Substitutions in a nanobody designed against a DUF3168 protein

The target is a DUF3168 domain-containing protein from unclassified Massilia, or possibly one domain of it.

Target sequence: MTILAAFLALVDPIMDGRAYRGVAPDGVQAPYAVFARVASVPGVTLDENGGADNESETRIQLDIYGAAGDVDARAAAVRSALKTWHISNVIQLELDSYESEVKLHRTMLDIATIHQ

Starting nanobody, the first reference (numbered sequentially, as is the target): QVQLVESGGGLVQAGGSLRLSCAASGNISSLNIVGWYRQTPGSQRELVATIILTKYYKAGNTNYVDSVKGRFTISGDNAKNTVYLQMSSLKPEDTAVYYCNLNNFYESSGDEYEYWGQGTQVTVSS

Here is the predicted structure of the unmutated complex.
């Protein structure tokens, strides 16, 4: 399973099945989320004993759109799910905005993952 | 207000099986995350497994710590507001008090609330 497939499996239930890779469908009902890989660094890691463990780092941007309470609840659930997720991760940045073109609140999470 | 009641603990021989239940009552949100944790005397509670529950539940939203992968299964029954932990191939090191944890996420307000059960003892004899 790819890291993006694993990430979708985590977030899609939180979004009631409205999590999309890359772009949301036209006319999608809020709340929904969109995510994409924004960087991937094929890992070359050495443990302190000289062993090789080739883990990759993938940066994922997740954008959650909806009414303010909806976005806040979904973002909180994603943060909670990431804390206990078996894939190592760090939220690098969180950013809130209001998207006036679609009249929706937006929360962005920039998530670094370390995976094989 | 939410109340969580764990059940299904007990004494079992190594290699045996138990199924724990966590029954939730009260105002359960349509989006919640349920976890099983365990604790031995002198140690902090440690995560065992989590499941993400929504009214539109989908497969693939469970998570396990490495020490229980392949032996424990978490599952949910939204109609009964109940989460299960099926434990198999039990080892003496699985001996602990098992606690249910629930985090409710309310879409109308954006609020989050956390609840814990009283715990159920699991004892695995060698």
């Amino acid at each position: 399973m790819t890291i993006l497939a694993a990430f979708l499996a985590l977030v899609d239930p939180i979004m009631d099945g409205r999590a999309y890779r890359g772009v949301a469908p036209d006319g999608v009902q809020a709340p929904y989320a969109v995510f994409a890989r924004v960087a991937s660094v094929p890992g070359v890691t050495l443990d302190e004993n000289g062993g090789a463990d080739n883990e990759s780092e993938t940066r994922i941007q997740l954008d959650i759109y909806g009414a303010a309470g909806d976005v806040d609840a979904r973002a909180a659930a994603v943060r909670s799910a990431l804390k206990t997720w078996h894939i190592s991760n760090v939220i690098q940045l969180e950013l809130d905005s209001y998207e006036s073109e679609v009249k929706l609140h937006r929360t962005m999470l920039d998530i670094a993952t370390i995976h094989q | 207000q939410v109340q969580l009641v764990e059940s299904g603990g007990g004494l079992v021989q190594a290699g045996g099986s138990l199924r724990l239940s966590c029954a939730a009552s009260g105002n359960i949100s349509s989006l919640n995350i349920v976890g099983w944790y365990r604790q031995t005397p002198g140690s902090q509670r440690e995560l065992v497994a989590t499941i993400i529950l929504t009214k539109y539940y989908k497969a693939g939203n469970t998570n396990y710590v490495d020490s229980v992968k392949g032996r424990f299964t978490i599952s949910g029954d939204n109609a009964k507001n109940t989460v299960y932990l099926q434990m198999s191939s039990l080892k003496p090191e699985d001996t602990a008090v098992y606690y249910c944890n629930l985090n409710n996420f309310y879409e109308s307000s954006g609020d989050e609330y956390e609840y814990w059960g009283q715990g159920t003892q699991v004892t695995v004899s060698s």

All structures and binding effects here are computed predictions, not measurements.

1. Q: The binder's Ile52, in CDR2, packs against the target's Ile14. Lysine in place of Ile52: keep or toss? A: Toss; predicted binding worsens greatly. The mutant has no reliable docking position, probably because a charged side chain suits this hydrophobic contact poorly.

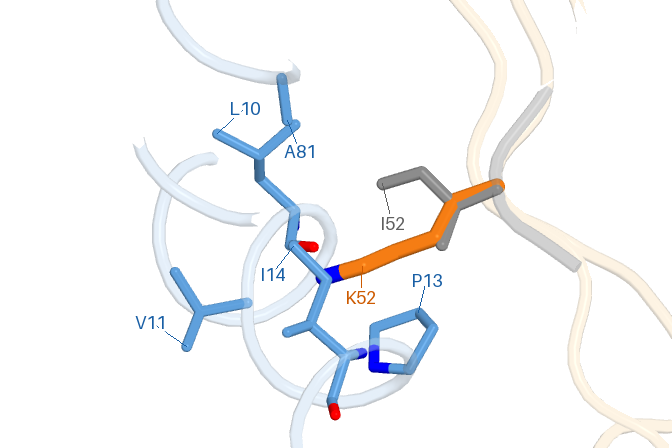
Lysine in place of Ile52, overlaid on the reference pose near target Leu10, Pro13 and Ile14, with the old side chain gray, the new one orange and target residues blue. These views use one predicted model apiece and draw its polar contacts as dashes; some don't hold up in repeat predictions, and the text doesn't count them.

2. Q: In CDR3, Asn103 grazes target Ser80, while Glu107 forms a salt bridge with target Arg74 and a backbone hydrogen bond with the like-charged Asp70, packing on both. With glutamine in place of Asn103 and asparagine in place of Glu107, would the modelled binder hold on more firmly? A: No, less firmly. Gln103 hydrogen-bonds to Ser80, which the binder's Phe105 stops packing against. Asn107 keeps the backbone bond but trades the salt bridge for a hydrogen bond. That trade may be costly, though either substitution could be responsible.

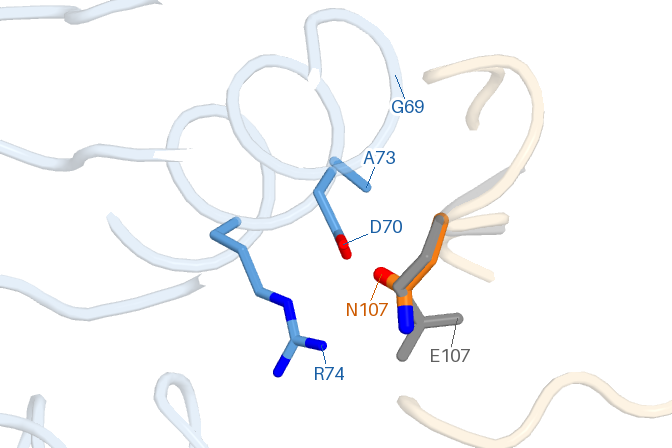
Asparagine in place of Glu107, near target Asp70 and Arg74.

3. Q: Lys58 in CDR2 forms a salt bridge with target Asp12. Up, down or flat: how does arginine in place of Lys58 affect predicted binding? A: Flat, so lysine stays. Arg58 makes no lasting contact, which suggests that the salt bridge contributes little.

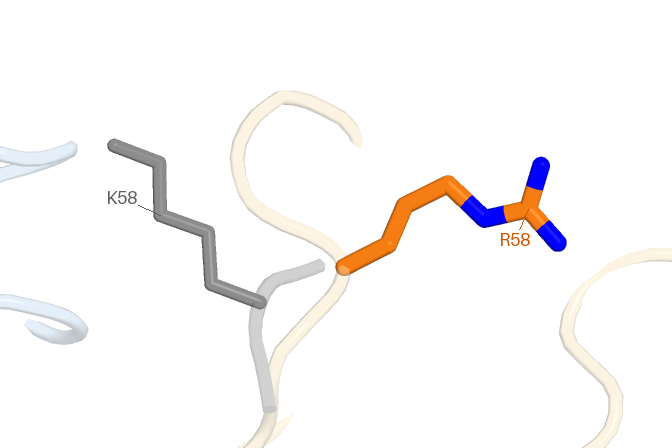
Arginine in place of Lys58, with the old binder overlaid on the new pose.

4. Q: Glu107 lies against target Asp70 and Arg74, and its CDR3 neighbor Ser108 brushes target Gly69. Leucine in place of Glu107 with glycine in place of Ser108: keep or toss? A: Keep; predicted binding improves, and this mutant becomes the reference. Leu107 retains the backbone bond and packs on both residues, while Gly108 still just brushes Gly69. Removing a negative charge beside Asp70 while preserving the packing may outweigh the lost salt bridge, but this mutant cannot separate the two substitutions.

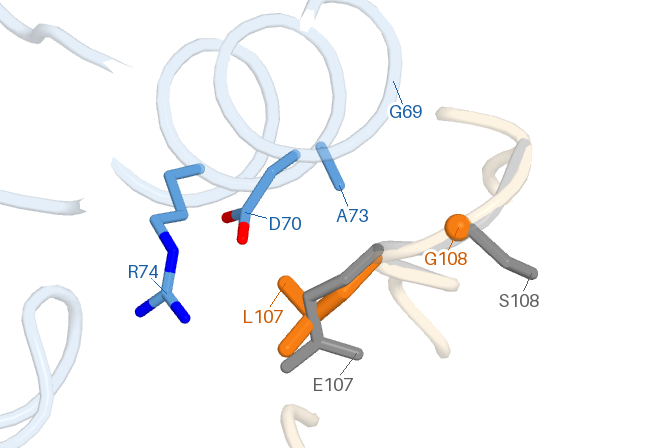
Leucine in place of Glu107 and glycine in place of Ser108, near target Gly69, Asp70 and Arg74.

5. Q: Gly110 in CDR3 shares a backbone hydrogen bond with target Gly69. With arginine in place of Gly110, would the modelled grip be firmer? A: No, much weaker. Arg110 forms salt bridges with target Asp72 and Asp96, Gly108 takes over the Gly69 bond, and the binder's Glu112 reaches target Ser80 and Lys83. However, the binder's Ile33, Thr50 and Asn63 lose their packing on target Ala77, Thr84 and Trp85, respectively. The bulky arginine seems to shift the binder, gaining polar contacts at the expense of a close fit.

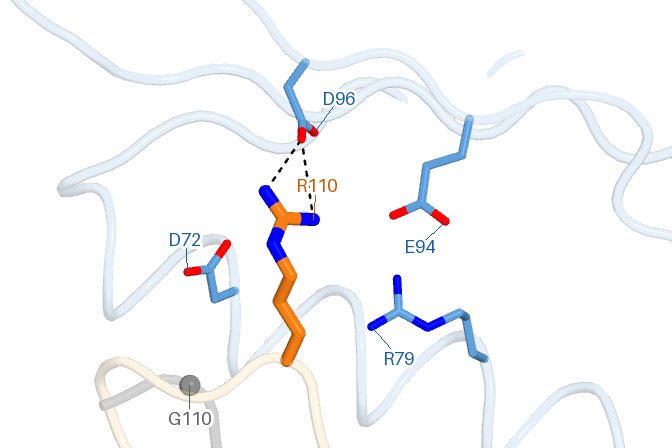
Arginine in place of Gly110, with the old binder overlaid on the new pose, near target Asp72, Arg79 and Asp96.

6. Q: In CDR2, Ile52 rests on target Ile14 and Tyr57 on target Pro13. With arginine in place of Ile52 and histidine in place of Tyr57, does predicted binding go up, go down or stay flat? A: Sharply down, with no convincing bound arrangement. Given the lysine result, a positive charge at 52 is the likely culprit, although the histidine may contribute.

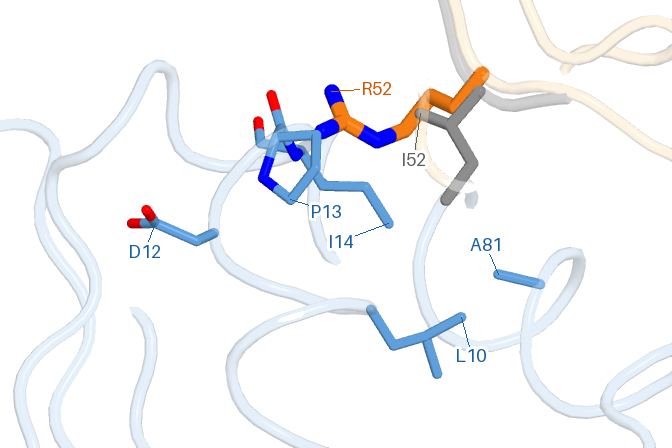
Arginine in place of Ile52, overlaid on the reference pose near target Leu10, Pro13 and Ile14.

7. Q: Tyr56 in CDR2 packs against target Asp16. Asparagine in place of Tyr56: keep or toss? A: Either; predicted binding is about the same, and the reference retains tyrosine. Asn56 hydrogen-bonds to Asp16, apparently an even exchange for the ring's packing.

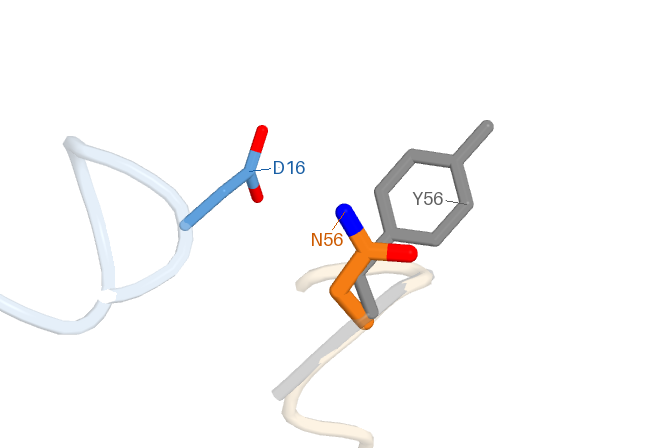
Asparagine in place of Tyr56, beside target Asp16.

8. Q: Asn103 makes only glancing contact with target Ser80. With leucine in place of Asn103, would the modelled binder hold on more firmly? A: No, about as firmly as before, so the reference stands. Leu103 also only skims Ser80, so it probably gains little from being hydrophobic. Phe105 loses its packing on that serine at no evident cost.

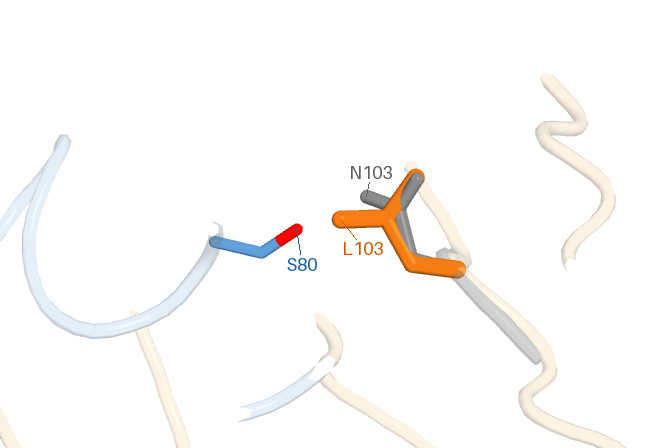
Leucine in place of Asn103, beside target Ser80.

9. Q: Leu31 in CDR1 packs against target Ile14, Arg74 and Ala77, and Asn103 grazes target Ser80. Up, down or flat: what is predicted for tyrosine in place of Leu31 with serine in place of Asn103? A: Far down. No dependable complex emerges. Tyrosine may be too large for the space leucine fills, though the serine's share of the loss is unknown.

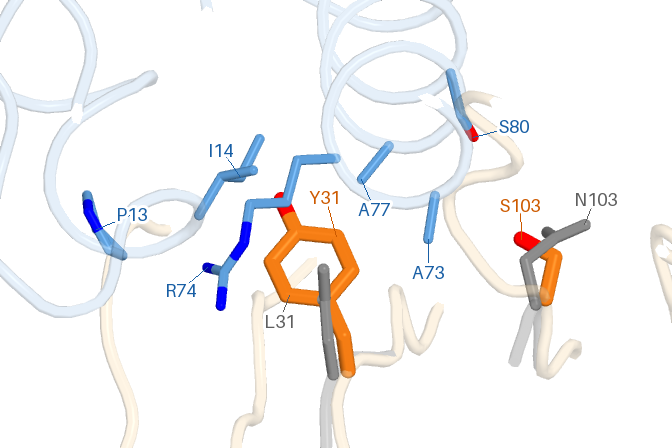
Tyrosine in place of Leu31 and serine in place of Asn103, overlaid on the reference pose near target Ile14, Arg74, Ala77 and Ser80.

10. Q: Asn103 and Gly108 lightly touch target Ser80 and Gly69, respectively. Arginine in place of Asn103 with proline in place of Gly108: keep or toss? A: Toss; predicted binding is far worse, and the binder's placement is uncertain. Arginine could crowd the target helix, or proline could restrict the shape of CDR3; the pair does not reveal which.

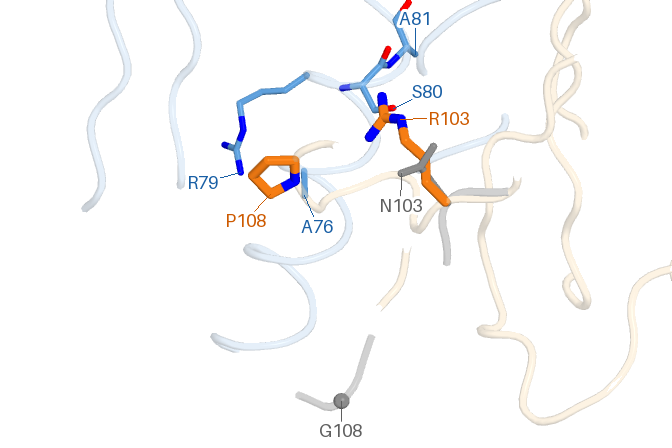
Arginine in place of Asn103 and proline in place of Gly108, overlaid on the reference pose near target Ala76, Arg79 and Ser80.

11. Q: Phe105 in CDR3 lies on target Ala73, Ala76, Ala77 and Ser80, while Leu107 packs on target Asp70 and Arg74 and bonds to the Asp70 backbone. With tryptophan in place of Phe105 and proline in place of Leu107, would the modelled grip be firmer? A: No, far weaker, with no reliable docking. Tryptophan needs more room, and proline lacks a backbone NH to donate to a hydrogen bond. Either could disrupt the fit.

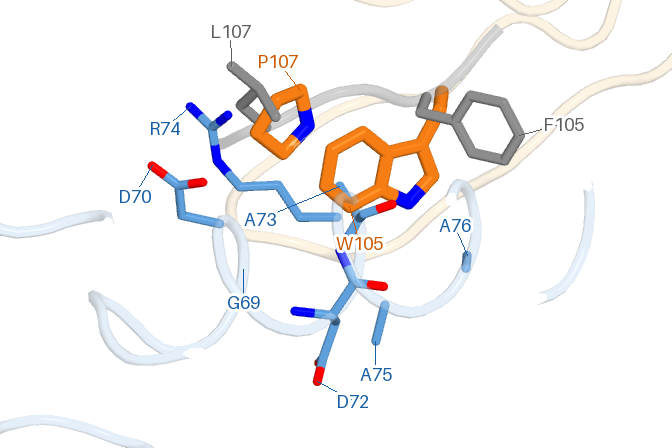
Tryptophan in place of Phe105 and proline in place of Leu107, overlaid on the reference pose near target Asp70, Ala73, Arg74 and Ala76.

12. Q: Tyr56 rests against target Asp16, and Asp111 in CDR3 has no consistent contact. With asparagine in place of Tyr56 and glutamate in place of Asp111, is predicted binding up, down or flat? A: Flat, and neither is carried forward. Asn56 packs on Asp16, while Glu111 still finds no steady partner, so the longer acid probably has nothing to add.

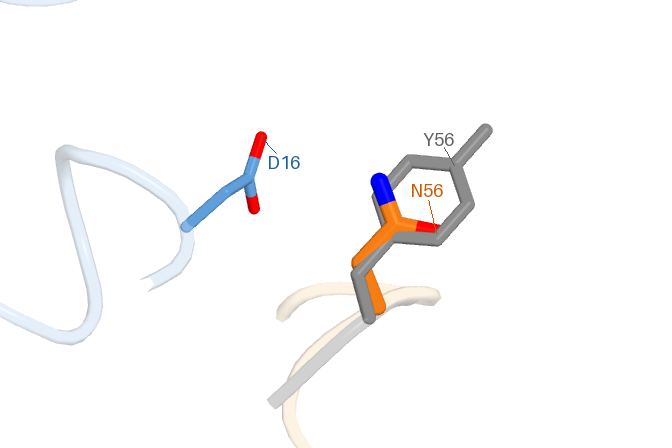
Asparagine in place of Tyr56, next to target Asp16.

13. Q: Tyr56 contacts target Asp16, and Tyr106 in CDR3 skims target Gly69 and Ala73. Asparagine in place of Tyr56 with arginine in place of Tyr106: keep or toss? A: Either; predicted binding hardly moves, and the reference stands. Both new residues make the same contacts as the old, suggesting that neither ring is essential. Elsewhere, Tyr57 gains a hydrogen bond to target Asp12 and Leu107 stops packing on target Asp70.

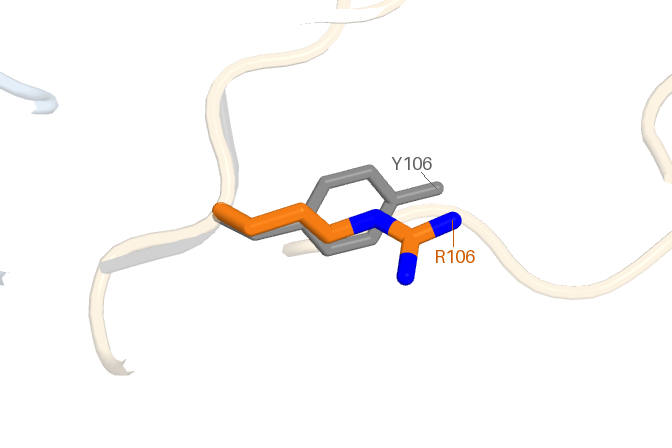
Arginine in place of Tyr106, with no target residue near enough to show.

14. Q: In the current reference, Lys58 has no lasting contact with the target. With glutamate in place of Lys58, would the modelled binder hold on more firmly? A: No, about as firmly, so lysine stays. Glu58 has no steady partner either, though Tyr57 gains packing on target Asp16. Tolerance of both charges suggests that position 58 lies outside the working interface.

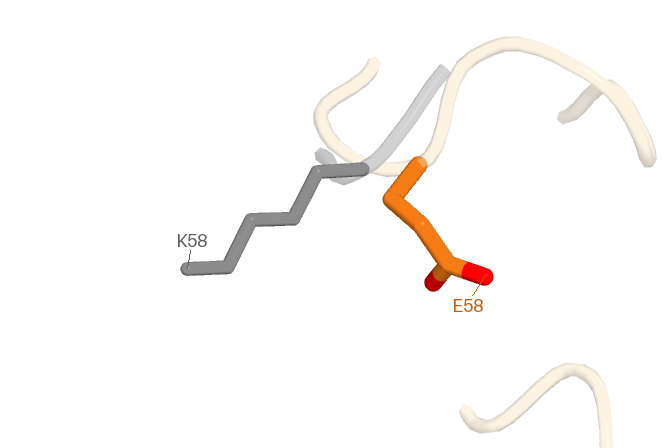
Glutamate in place of Lys58, with no target residue near enough to show.

15. Q: Phe105 covers target Ala73, Ala76, Ala77 and Ser80. Up, down or flat: how does tryptophan in place of Phe105, by itself, affect predicted binding? A: Steeply down, with no trustworthy bound position. Tryptophan is thus enough to cause a loss like that of mutant 11. This helix face, lined with small side chains, seems to accommodate a phenyl ring but not the larger indole.

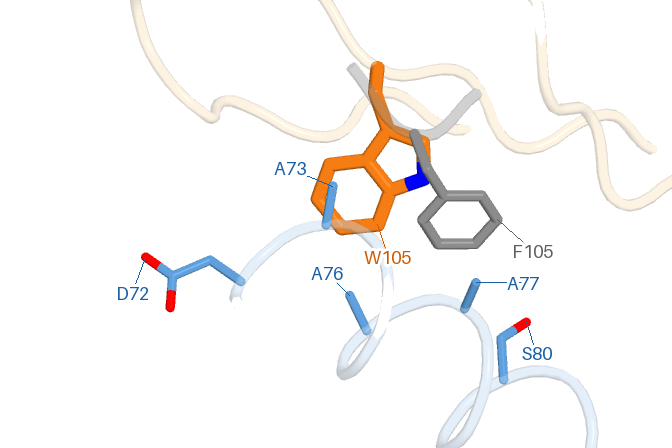
Tryptophan in place of Phe105, overlaid on the reference pose near target Ala73, Ala76, Ala77 and Ser80.

16. Q: Leu107 packs on target Asp70 and Arg74 and shares a backbone bond with Asp70. Glutamate in place of Leu107, with Gly108 retained: keep or toss? A: Toss; predicted binding worsens. Glu107 regains the Arg74 salt bridge but sits near the like-charged target Asp16 and loses its Asp70 contacts. Gly108 bonds to Asp70 instead, and Asn63 stops packing on target Trp85. This isolates leucine's advantage over glutamate, probably because nearby target acids offset the attraction of Arg74.

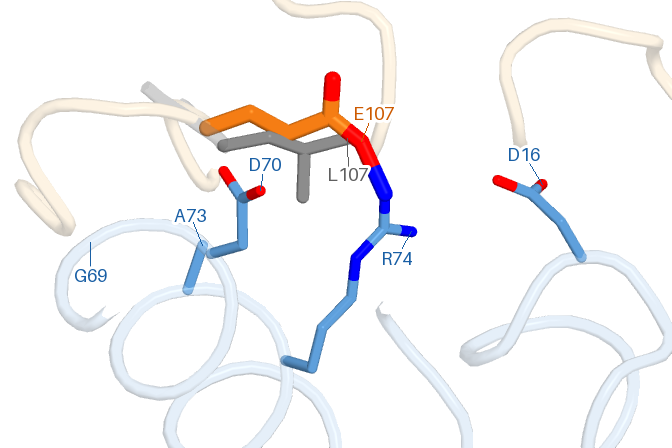
Glutamate in place of Leu107, near target Asp16, Asp70 and Arg74.

17. Q: Thr54 in CDR2 only brushes target Pro13 and Asp16. With serine in place of Thr54, would the modelled grip be firmer? A: Yes, firmer, and this mutant becomes the reference. Ser54 hydrogen-bonds to Asp16, and Tyr57 gains packing on Asp16 and a hydrogen bond to target Asp12, while Leu31 loses its packing on target Arg74. Dropping threonine's methyl group may let the hydroxyl reach the aspartate and the loop settle closer.

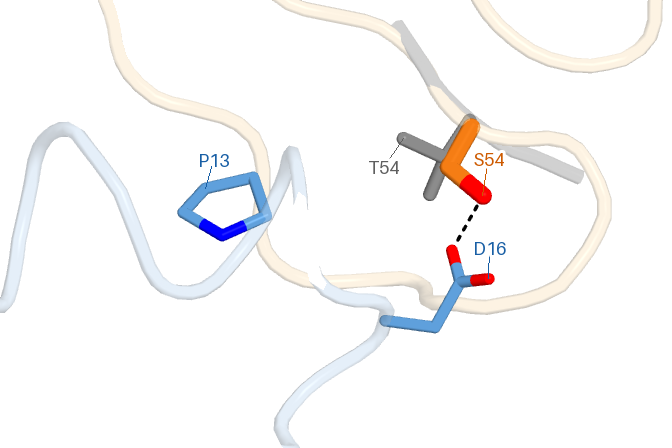
Serine in place of Thr54, near target Pro13 and Asp16.

18. Q: Tyr56 packs on target Asp16, and Asn103 grazes target Ser80. With asparagine in place of Tyr56 and leucine in place of Asn103, is predicted binding up, down or flat? A: Flat, so neither is adopted. Both contacts persist, and Phe105 again loses its packing on Ser80. The two substitutions appear as neutral together as they are apart.

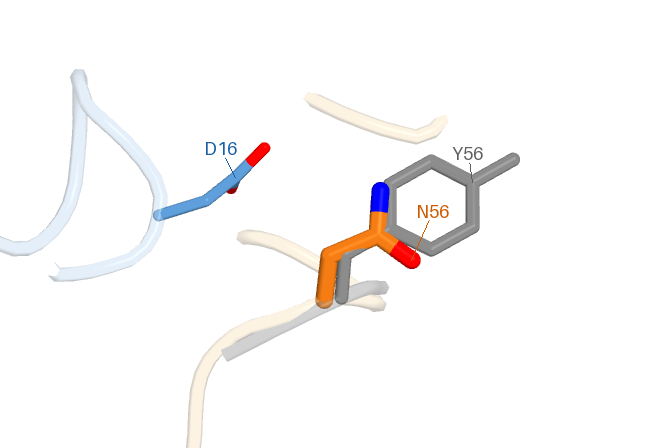
Asparagine in place of Tyr56, alongside target Asp16.

The best design overall is mutant 17, which carries serine in place of Thr54, leucine in place of Glu107 and glycine in place of Ser108. It is predicted to bind far better than the starting nanobody, with a confidently modelled interface.

Final sequence: QVQLVESGGGLVQAGGSLRLSCAASGNISSLNIVGWYRQTPGSQRELVATIILSKYYKAGNTNYVDSVKGRFTISGDNAKNTVYLQMSSLKPEDTAVYYCNLNNFYLGSGDEYEYWGQGTQVTVSS

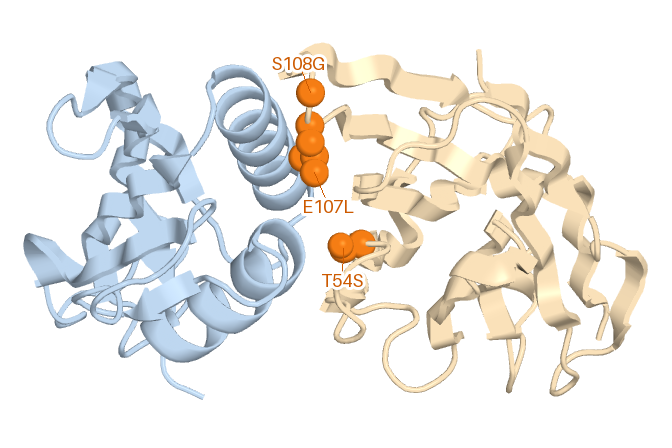
The final complex, with the target pale blue, the binder pale orange and the side chains that differ from the start as orange spheres.

Against this target, the predictions favor well-fitted hydrophobic side chains on two helices. The binder's Ile52 covers target Leu10, Pro13 and Ile14, Leu31 meets Ile14 and Ala77, and Ile33 and Phe105 lie on the small residues between Ala76 and Ala81. Leu107 packs on target Arg74 and does better there than a salt-bridging glutamate. The binder's Leu47 and Thr50 add packing on target Thr84, though these two and Ile33 are untested by substitution.

Around that core, the models favor neutral hydrogen bonds: a small hydroxyl side chain at 54 for target Asp16, Tyr57 for Asp12, and the backbones of Leu107 and Gly110 for Asp70 and Gly69. The binder's Asn61 and Asn63, also untested, bond to target Ala9 and to Thr84 and His86, respectively. Binder positions 56, 58, 106 and 111 tolerate the substitutions tried.

The predictions argue against positive charge at 52, tryptophan at 105, glutamate at 107 and arginine at 110. Tyrosine at 31, arginine at 103 and proline at 107 or 108 are suspect too, but appear only in paired substitutions. An added salt bridge is not, by itself, a sign of better predicted binding.